Designing a nanobody against a TonB-dependent receptor plug domain protein

A tyrosine sits on one strand of this target, just after two aspartates, a valine and an arginine, placing an aromatic ring beside a mix of charged and greasy side chains. The target is a bacterial TonB-dependent receptor plug domain-containing protein, and the binder is a 112-residue nanobody.

Target sequence: MITAEEIQSIQAATAFDAVQRLRPEFLRRGRVNVRDDTQALPVVYVDDVRYGGVDELKGIRASQVISIRYLNGADATTRYGTGHTGGALLVTTSASSTQGVESGPIRD

Starting binder: EVQLVESGGGLVQAGGSLRLSCVASGISLENSGLAWYRQPPGNERDWVATIKRDLTNYADSVKGRFTVSRDNAKNTLYLQMNSLEPEDTATYYCWDAAYRIWGQGTLVTVSS

Predicted structure:
Amino acid sequence: MITAEEIQSIQAATAFDAVQRLRPEFLRRGRVNVRDDTQALPVVYVDDVRYGGVDELKGIRASQVISIRYLNGADATTRYGTGHTGGALLVTTSASSTQGVESGPIRD
Amino acid sequence: EVQLVESGGGLVQAGGSLRLSCVASGISLENSGLAWYRQPPGNERDWVATIKRDLTNYADSVKGRFTVSRDNAKNTLYLQMNSLEPEDTATYYCWDAAYRIWGQGTLVTVSS
Repeated sequence: MITAEEIQSIQAATAFDAVQRLRPEFLRRGRVNVRDDTQALPVVYVDDVRYGGVDELKGIRASQVISIRYLNGADATTRYGTGHTGGALLVTTSASSTQGVESGPIRD
Repeated sequence: EVQLVESGGGLVQAGGSLRLSCVASGISLENSGLAWYRQPPGNERDWVATIKRDLTNYADSVKGRFTVSRDNAKNTLYLQMNSLEPEDTATYYCWDAAYRIWGQGTLVTVSS
């Protein structure tokens, strides 16, 4: 897991820069799961919403990132279903979906 | 209770257009991460598009043809689908990441 403190320590510009410099293995195409010879890259999720492939991390400002977590193909499949043999990258942002300050169990 | 309800699906000829709507109740969509997914008959659910605040992104297969948008006043997520192809035939679902809920789906059938 990449933390906000690690990202700040290297002054990364984007989530892609942070992953490339702190955990380059997360971007590596290859065999990470022995049951799948055709290794795909991880699928990117931002605050649990599918965002795209690893290149889309370039559009996510590092200053907004709380954490980046990797799930392997098995764990990503359990959480998100088929099509995640390359795993997943879970980006949590400071602009996440919390609206609890404005409202109770219903809007506002 | 929190609900998402899709509408706007139907039968359309290849090359045509449809606009899907996803109306939310019990939540505000303004700051939610929202997505459209589709499930072709007999296949897995595939990601189509995402919108969160100013961030939008699309699956490569729909980029340039589909546009996701949000109307905060109506609490509604839209998917504008242009230049439809038979391969776009699927049940389309909206997804709200804040509450981790799916809509019921709306069927889109694209005929040749």

Every structure and binding outcome here comes from computation rather than measurement. Residues are numbered sequentially along each chain, not by an antibody scheme. Substitutions are always in the binder, and each trial modifies the current lead, the best design so far.

Q: The starting binder has no reliable pose, so the contacts of its CDR1 residue S28 are unknown. Is it a worse binder after S28N?

A: No, it is predicted to bind about the same. Exchanging one small polar side chain for another leaves the pose unresolved, and the start remains the current lead.

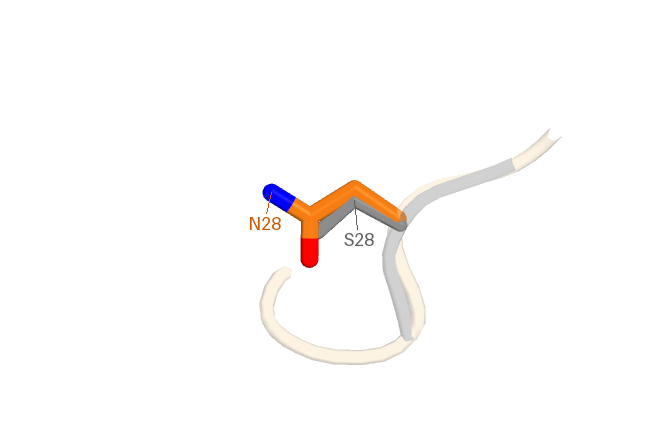
S28N, with the old binder laid onto the new pose, the old side chain gray and the new one orange; target residues, blue in close-ups, are too distant to appear. Here and below, any dashes link polar atoms that lie close in one sampled model; the description keeps to bonds found in a majority of the models.

Q: L34Y and A35K put an aromatic ring and a positive charge into CDR1, at positions with no known contacts yet. Do they weaken binding?

A: Yes, the prediction is that they do. Neither design docks convincingly, so contacts cannot say why. Both substitutions are dropped.

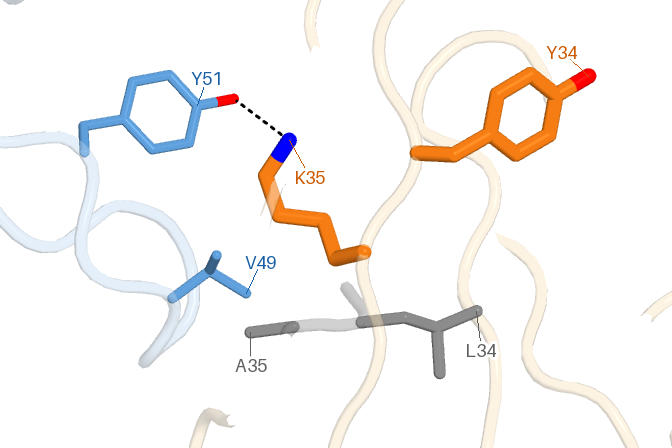
L34Y and A35K, with target V49 and Y51.

Q: T50I replaces a CDR2 threonine, its partners still unknown, with a purely hydrophobic side chain. True or false: this variant would outperform the current lead.

A: False, it is expected to underperform. The lost hydroxyl or the added bulk may matter, but there is no dependable pose to check.

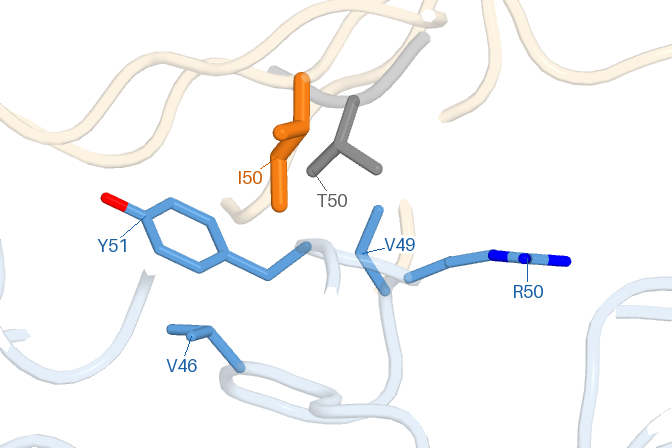
T50I, with target V46, V49, R50 and Y51.

Q: T56I makes the same exchange further along CDR2, again with no established contacts. Would it make the binder better?

A: Probably, yes. Predicted binding improves, and this variant becomes the current lead. A credible pose now emerges, with CDR2 against the target strand carrying V49, R50 and Y51. The new isoleucine only grazes target Y51, which hardly explains the gain; it may instead help the loop adopt a suitable shape.

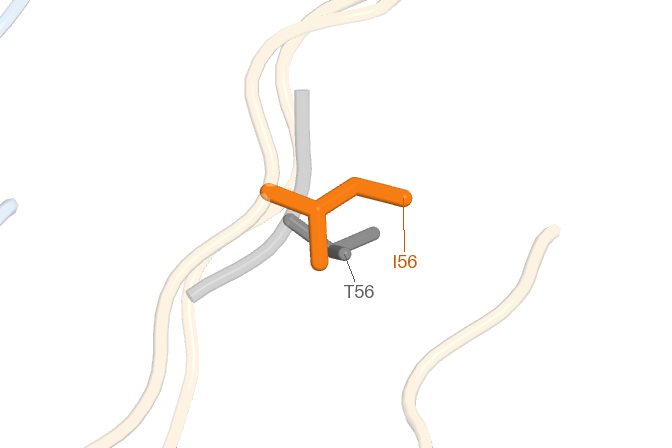
T56I, with no target residue near enough to draw.

Q: Binder S28 has no lasting contact in this pose. True or false: S28V makes the nanobody a weaker binder.

A: False; its computed binding barely shifts. Valine finds no steady partner either, which probably explains the indifference. Serine stays.

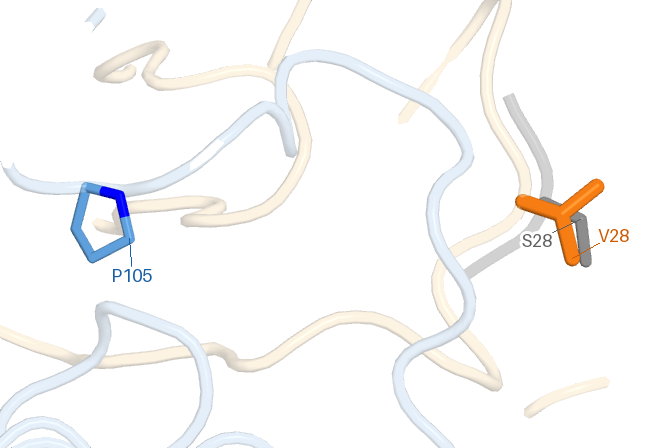
S28V, with target P105.

Q: R53G and N57G remove two CDR2 side chains. R53 rests against target A95, while N57 lies against target Y51 and E56, hydrogen bonding to the tyrosine's backbone and to the glutamate. Is the interaction likely to be reinforced?

A: No, it is likely undermined, and the pair is discarded. The pose becomes uncertain. An asparagine amide can both donate and accept hydrogen bonds, so its loss is a plausible cause, though this trial cannot separate the substitutions.

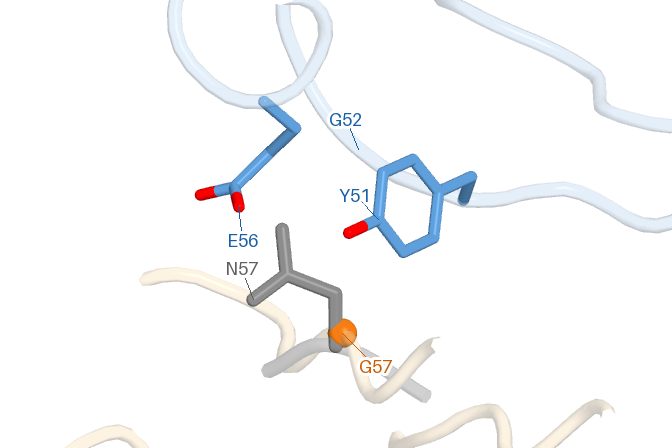
N57G, with target Y51, G52 and E56.

Q: R53G now comes with R100K in CDR3. R53 touches target A95, and R100 forms a salt bridge with target D48 while sitting close to target R79. Is the result a worse binder than the current lead?

A: No, it is predicted to bind better, and both substitutions are carried forward. Glycine gives up the A95 contact. Lysine keeps the salt bridge without the close approach to target R79, so reduced repulsion between positive charges may help, although neither substitution is tested alone. Since R53G can appear in an improved design, N57G looks the likelier culprit in the previous trial.

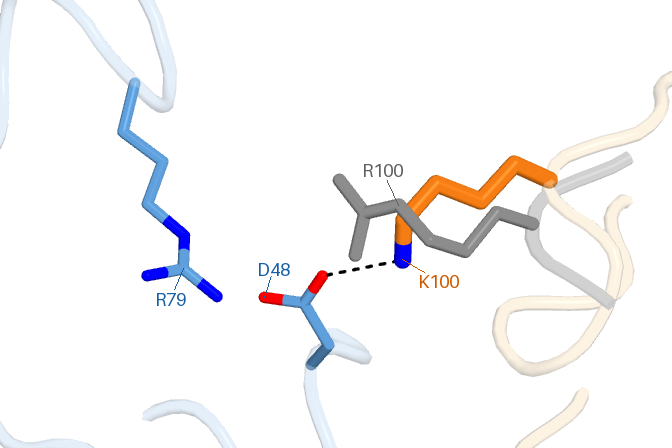
R100K, with target D48 and R79.

Q: A35K and I56W enlarge two residues that lightly brush target V49 and Y51, respectively. Do they weaken binding?

A: Yes, by a large margin in the prediction, and no reliable pose remains. A charged lysine may be unwelcome beside the target's hydrophobic valine, consistent with the earlier setback involving A35K. The tryptophan could also be too bulky.

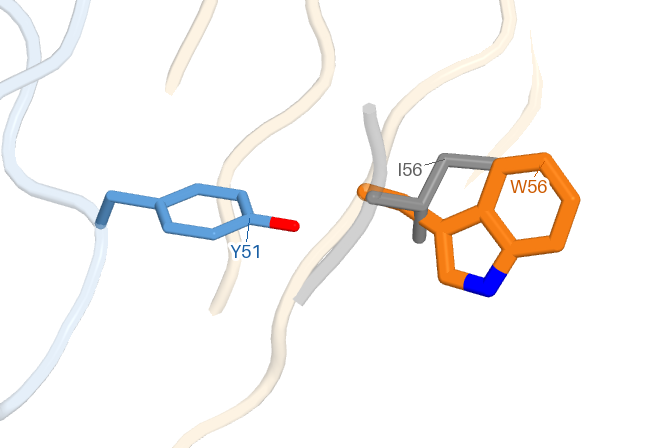
I56W, with target Y51 and the variant laid onto the earlier design's pose.

Q: G33L adds a side chain where glycine skims target V49, and Y99W enlarges a CDR3 residue with no steady partner. True or false: this variant would outperform the current lead.

A: False, it is predicted to fall far short, and it cannot be placed with confidence. Leucine may crowd target V49, or tryptophan may disturb CDR3.

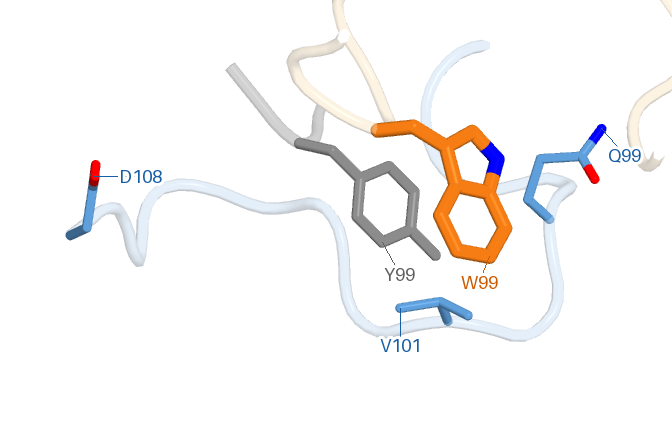
Y99W, with target Q99, V101 and D108.

Q: N57G removes the asparagine that hydrogen bonds to target Y51 and E56, while Y99A trims a tyrosine with no regular contact. Are they likely to reinforce the interaction?

A: No, they likely undermine it severely. The modelled pose shifts, glycine retains only a faint touch on target Y51, and alanine finds no partner. Binder K100 also loses its salt bridge to target D48. This suggests that N57 helps position the whole binder, though Y99A may share the blame.

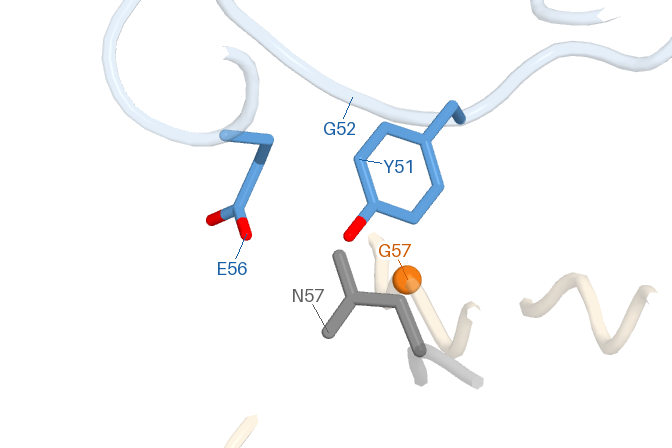
N57G, with target Y51, G52 and E56 shown.

Q: T50R and N57E introduce charges into CDR2. T50 nestles against target V49 and hydrogen bonds to the backbone of target R50, while N57 holds target Y51 and E56. Would the pair make the binder better?

A: Probably not; it looks far worse, with no trustworthy pose. Arginine may be too long for the threonine's place, and glutamate would bring a negative charge toward target E56. Either could disrupt the hydrogen bonds along the strand.

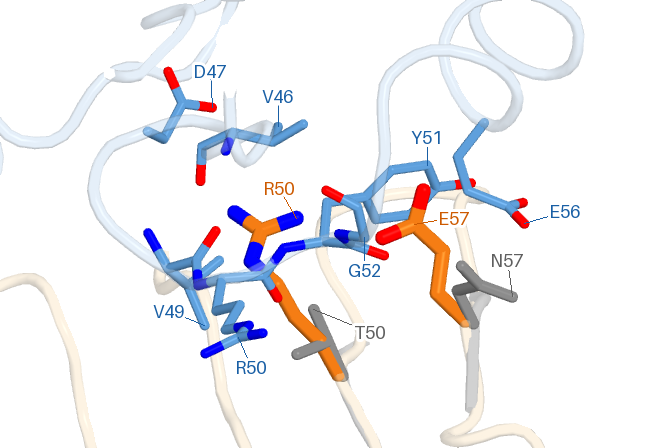
T50R and N57E laid onto the earlier design's pose, with target residues including V49, R50, Y51 and E56.

Q: Binder W95, in CDR3, makes only glancing contact with target D48 and V49. True or false: W95D makes the nanobody a weaker binder.

A: True, its predicted binding becomes much weaker. Aspartate makes no steady contact. Losing such light touches seems too little to explain the drop, so the tryptophan may support the binder's own structure, or the new negative charge may repel target D48.

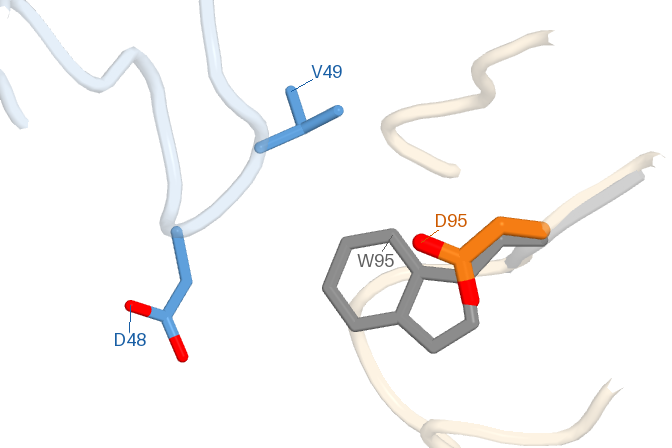
W95D, with target D48 and V49.

Q: G33S changes the glycine that skims target V49, and Y99L replaces the tyrosine that lacks a steady partner. Is this a worse binder than the current lead?

A: Yes, it is computed to bind worse. Serine settles against target V49 and leucine makes no lasting contact, so the contacts do not explain the loss. Every trial replacing binder Y99 has fared poorly, hinting at a structural role, but each also carries another substitution.

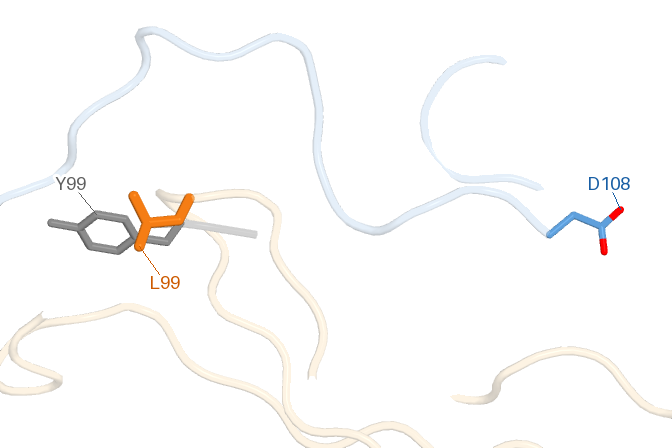
Y99L, with target D108.

Q: G33R and T50V alter two neighbors of target V49, with the threonine also bonding to the backbone of target R50. Do they weaken binding?

A: Yes, predicted binding falls sharply and the pose becomes unreliable. Valine resembles threonine in shape but has no hydroxyl for hydrogen bonding. That could matter, as could forcing a long, charged arginine into a glycine's space.

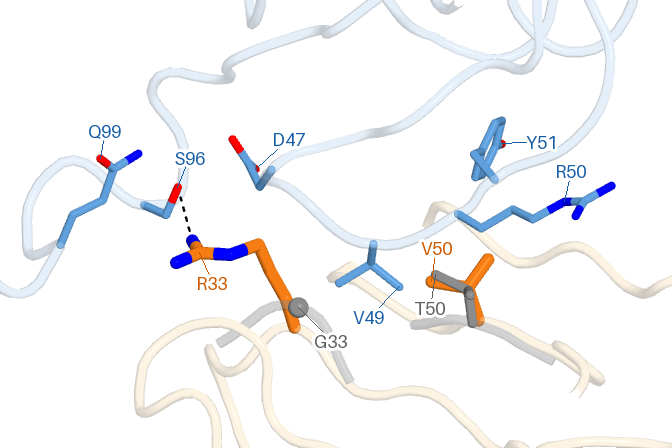
G33R and T50V, with target D47, V49, R50, Y51, S96 and Q99.

Q: T50Q lengthens the residue that meets target V49 and R50, while I56V shortens the one that grazes target Y51. True or false: this variant would outperform the current lead.

A: False, it is expected to underperform badly, and it has no convincing pose. Glutamine can form hydrogen bonds, but its reach may be wrong for a backbone so close by. I56V could contribute too, given the earlier gain from isoleucine there.

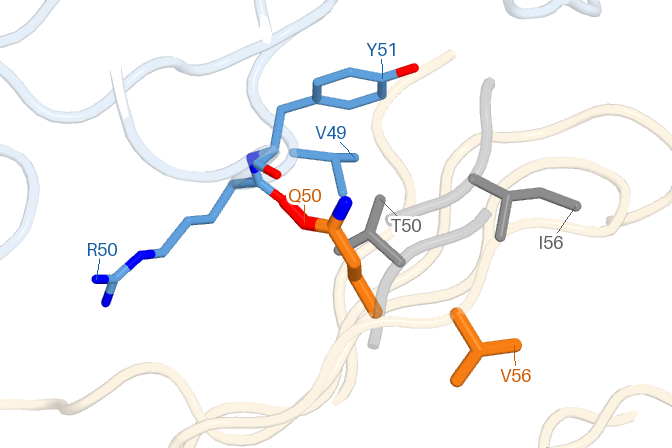
T50Q and I56V, with target V49, R50 and Y51.

Q: Binder L55, in CDR2, sits against target Y51 and I60. Would L55M make the binder better?

A: Probably not; it looks worse, and leucine stays. The modelled pose shifts, with methionine touching target V46 and Y51 but no longer I60. Both side chains are hydrophobic, so the branched, less flexible leucine probably fits this patch better.

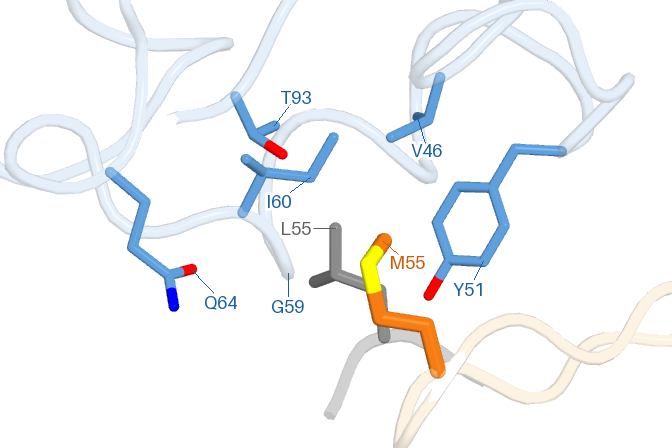
L55M, with target V46, Y51, G59, I60, Q64 and T93.

Q: K52H replaces a CDR2 lysine that forms a salt bridge with target D47 and leans on target A95. A98W enlarges a CDR3 alanine that just reaches target S97. True or false: together they make a weaker binder.

A: False, it is predicted to become stronger, and this variant becomes the current lead. Histidine hydrogen bonds to target D47 and fits against V46, D47 and V49, while tryptophan lies against target T98 and Q99 in a helix. The broader packing of these rings may outweigh the lost salt bridge, but neither substitution can take the credit alone.

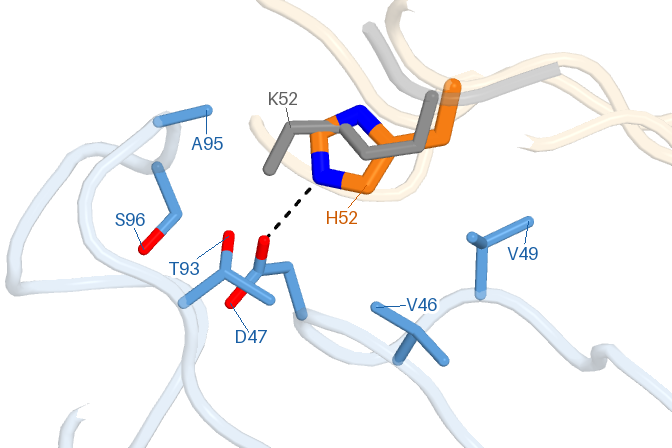
K52H, with target V46, D47, V49, T93, A95 and S96.

That design is the best overall, carrying K52H, R53G, T56I, A98W and R100K. It is predicted to bind far better than the start, with moderate confidence in the modelled interface.

Final binder: EVQLVESGGGLVQAGGSLRLSCVASGISLENSGLAWYRQPPGNERDWVATIHGDLINYADSVKGRFTVSRDNAKNTLYLQMNSLEPEDTATYYCWDAWYKIWGQGTLVTVSS

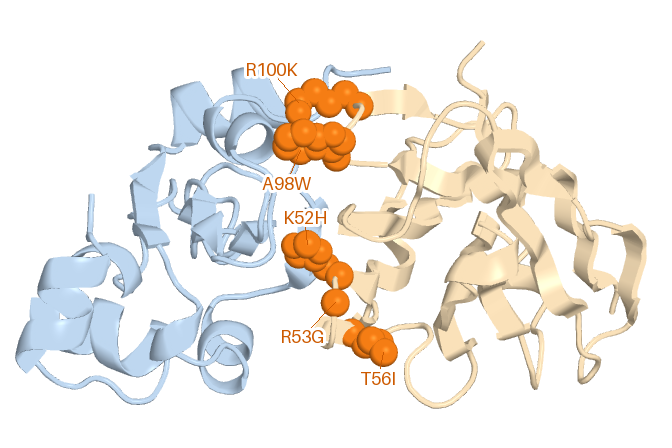
The final complex, with the target pale blue, the binder pale orange and the side chains that differ from the start as orange spheres.

The predictions favor a binder that meets the target's V49 to G52 strand with short polar side chains. Binder T50 and N57 hydrogen bond to its backbone, and every variant replacing either fares worse. Hydrophobic packing surrounds those bonds: binder L55 fits target V46, Y51 and I60, while framework W47 covers the strand and adds another backbone hydrogen bond. Isoleucine is favored over threonine at binder position 56 despite its slight contact.

Around that center, the favored design supplies complementary partners. Binder K100 pairs with target D48, binder D54 with target R61, and binder H52 with target D47. Framework E44 hydrogen bonds to target T82, and binder W98 offers a broad ring to target T98 and Q99.

The predictions argue against methionine at binder position 55 and aspartate at 95. More tentatively, because the evidence comes from paired substitutions, they discourage enlarging binder G33, placing lysine at 35, replacing Y99, or bringing like charges close to target E56 and R79.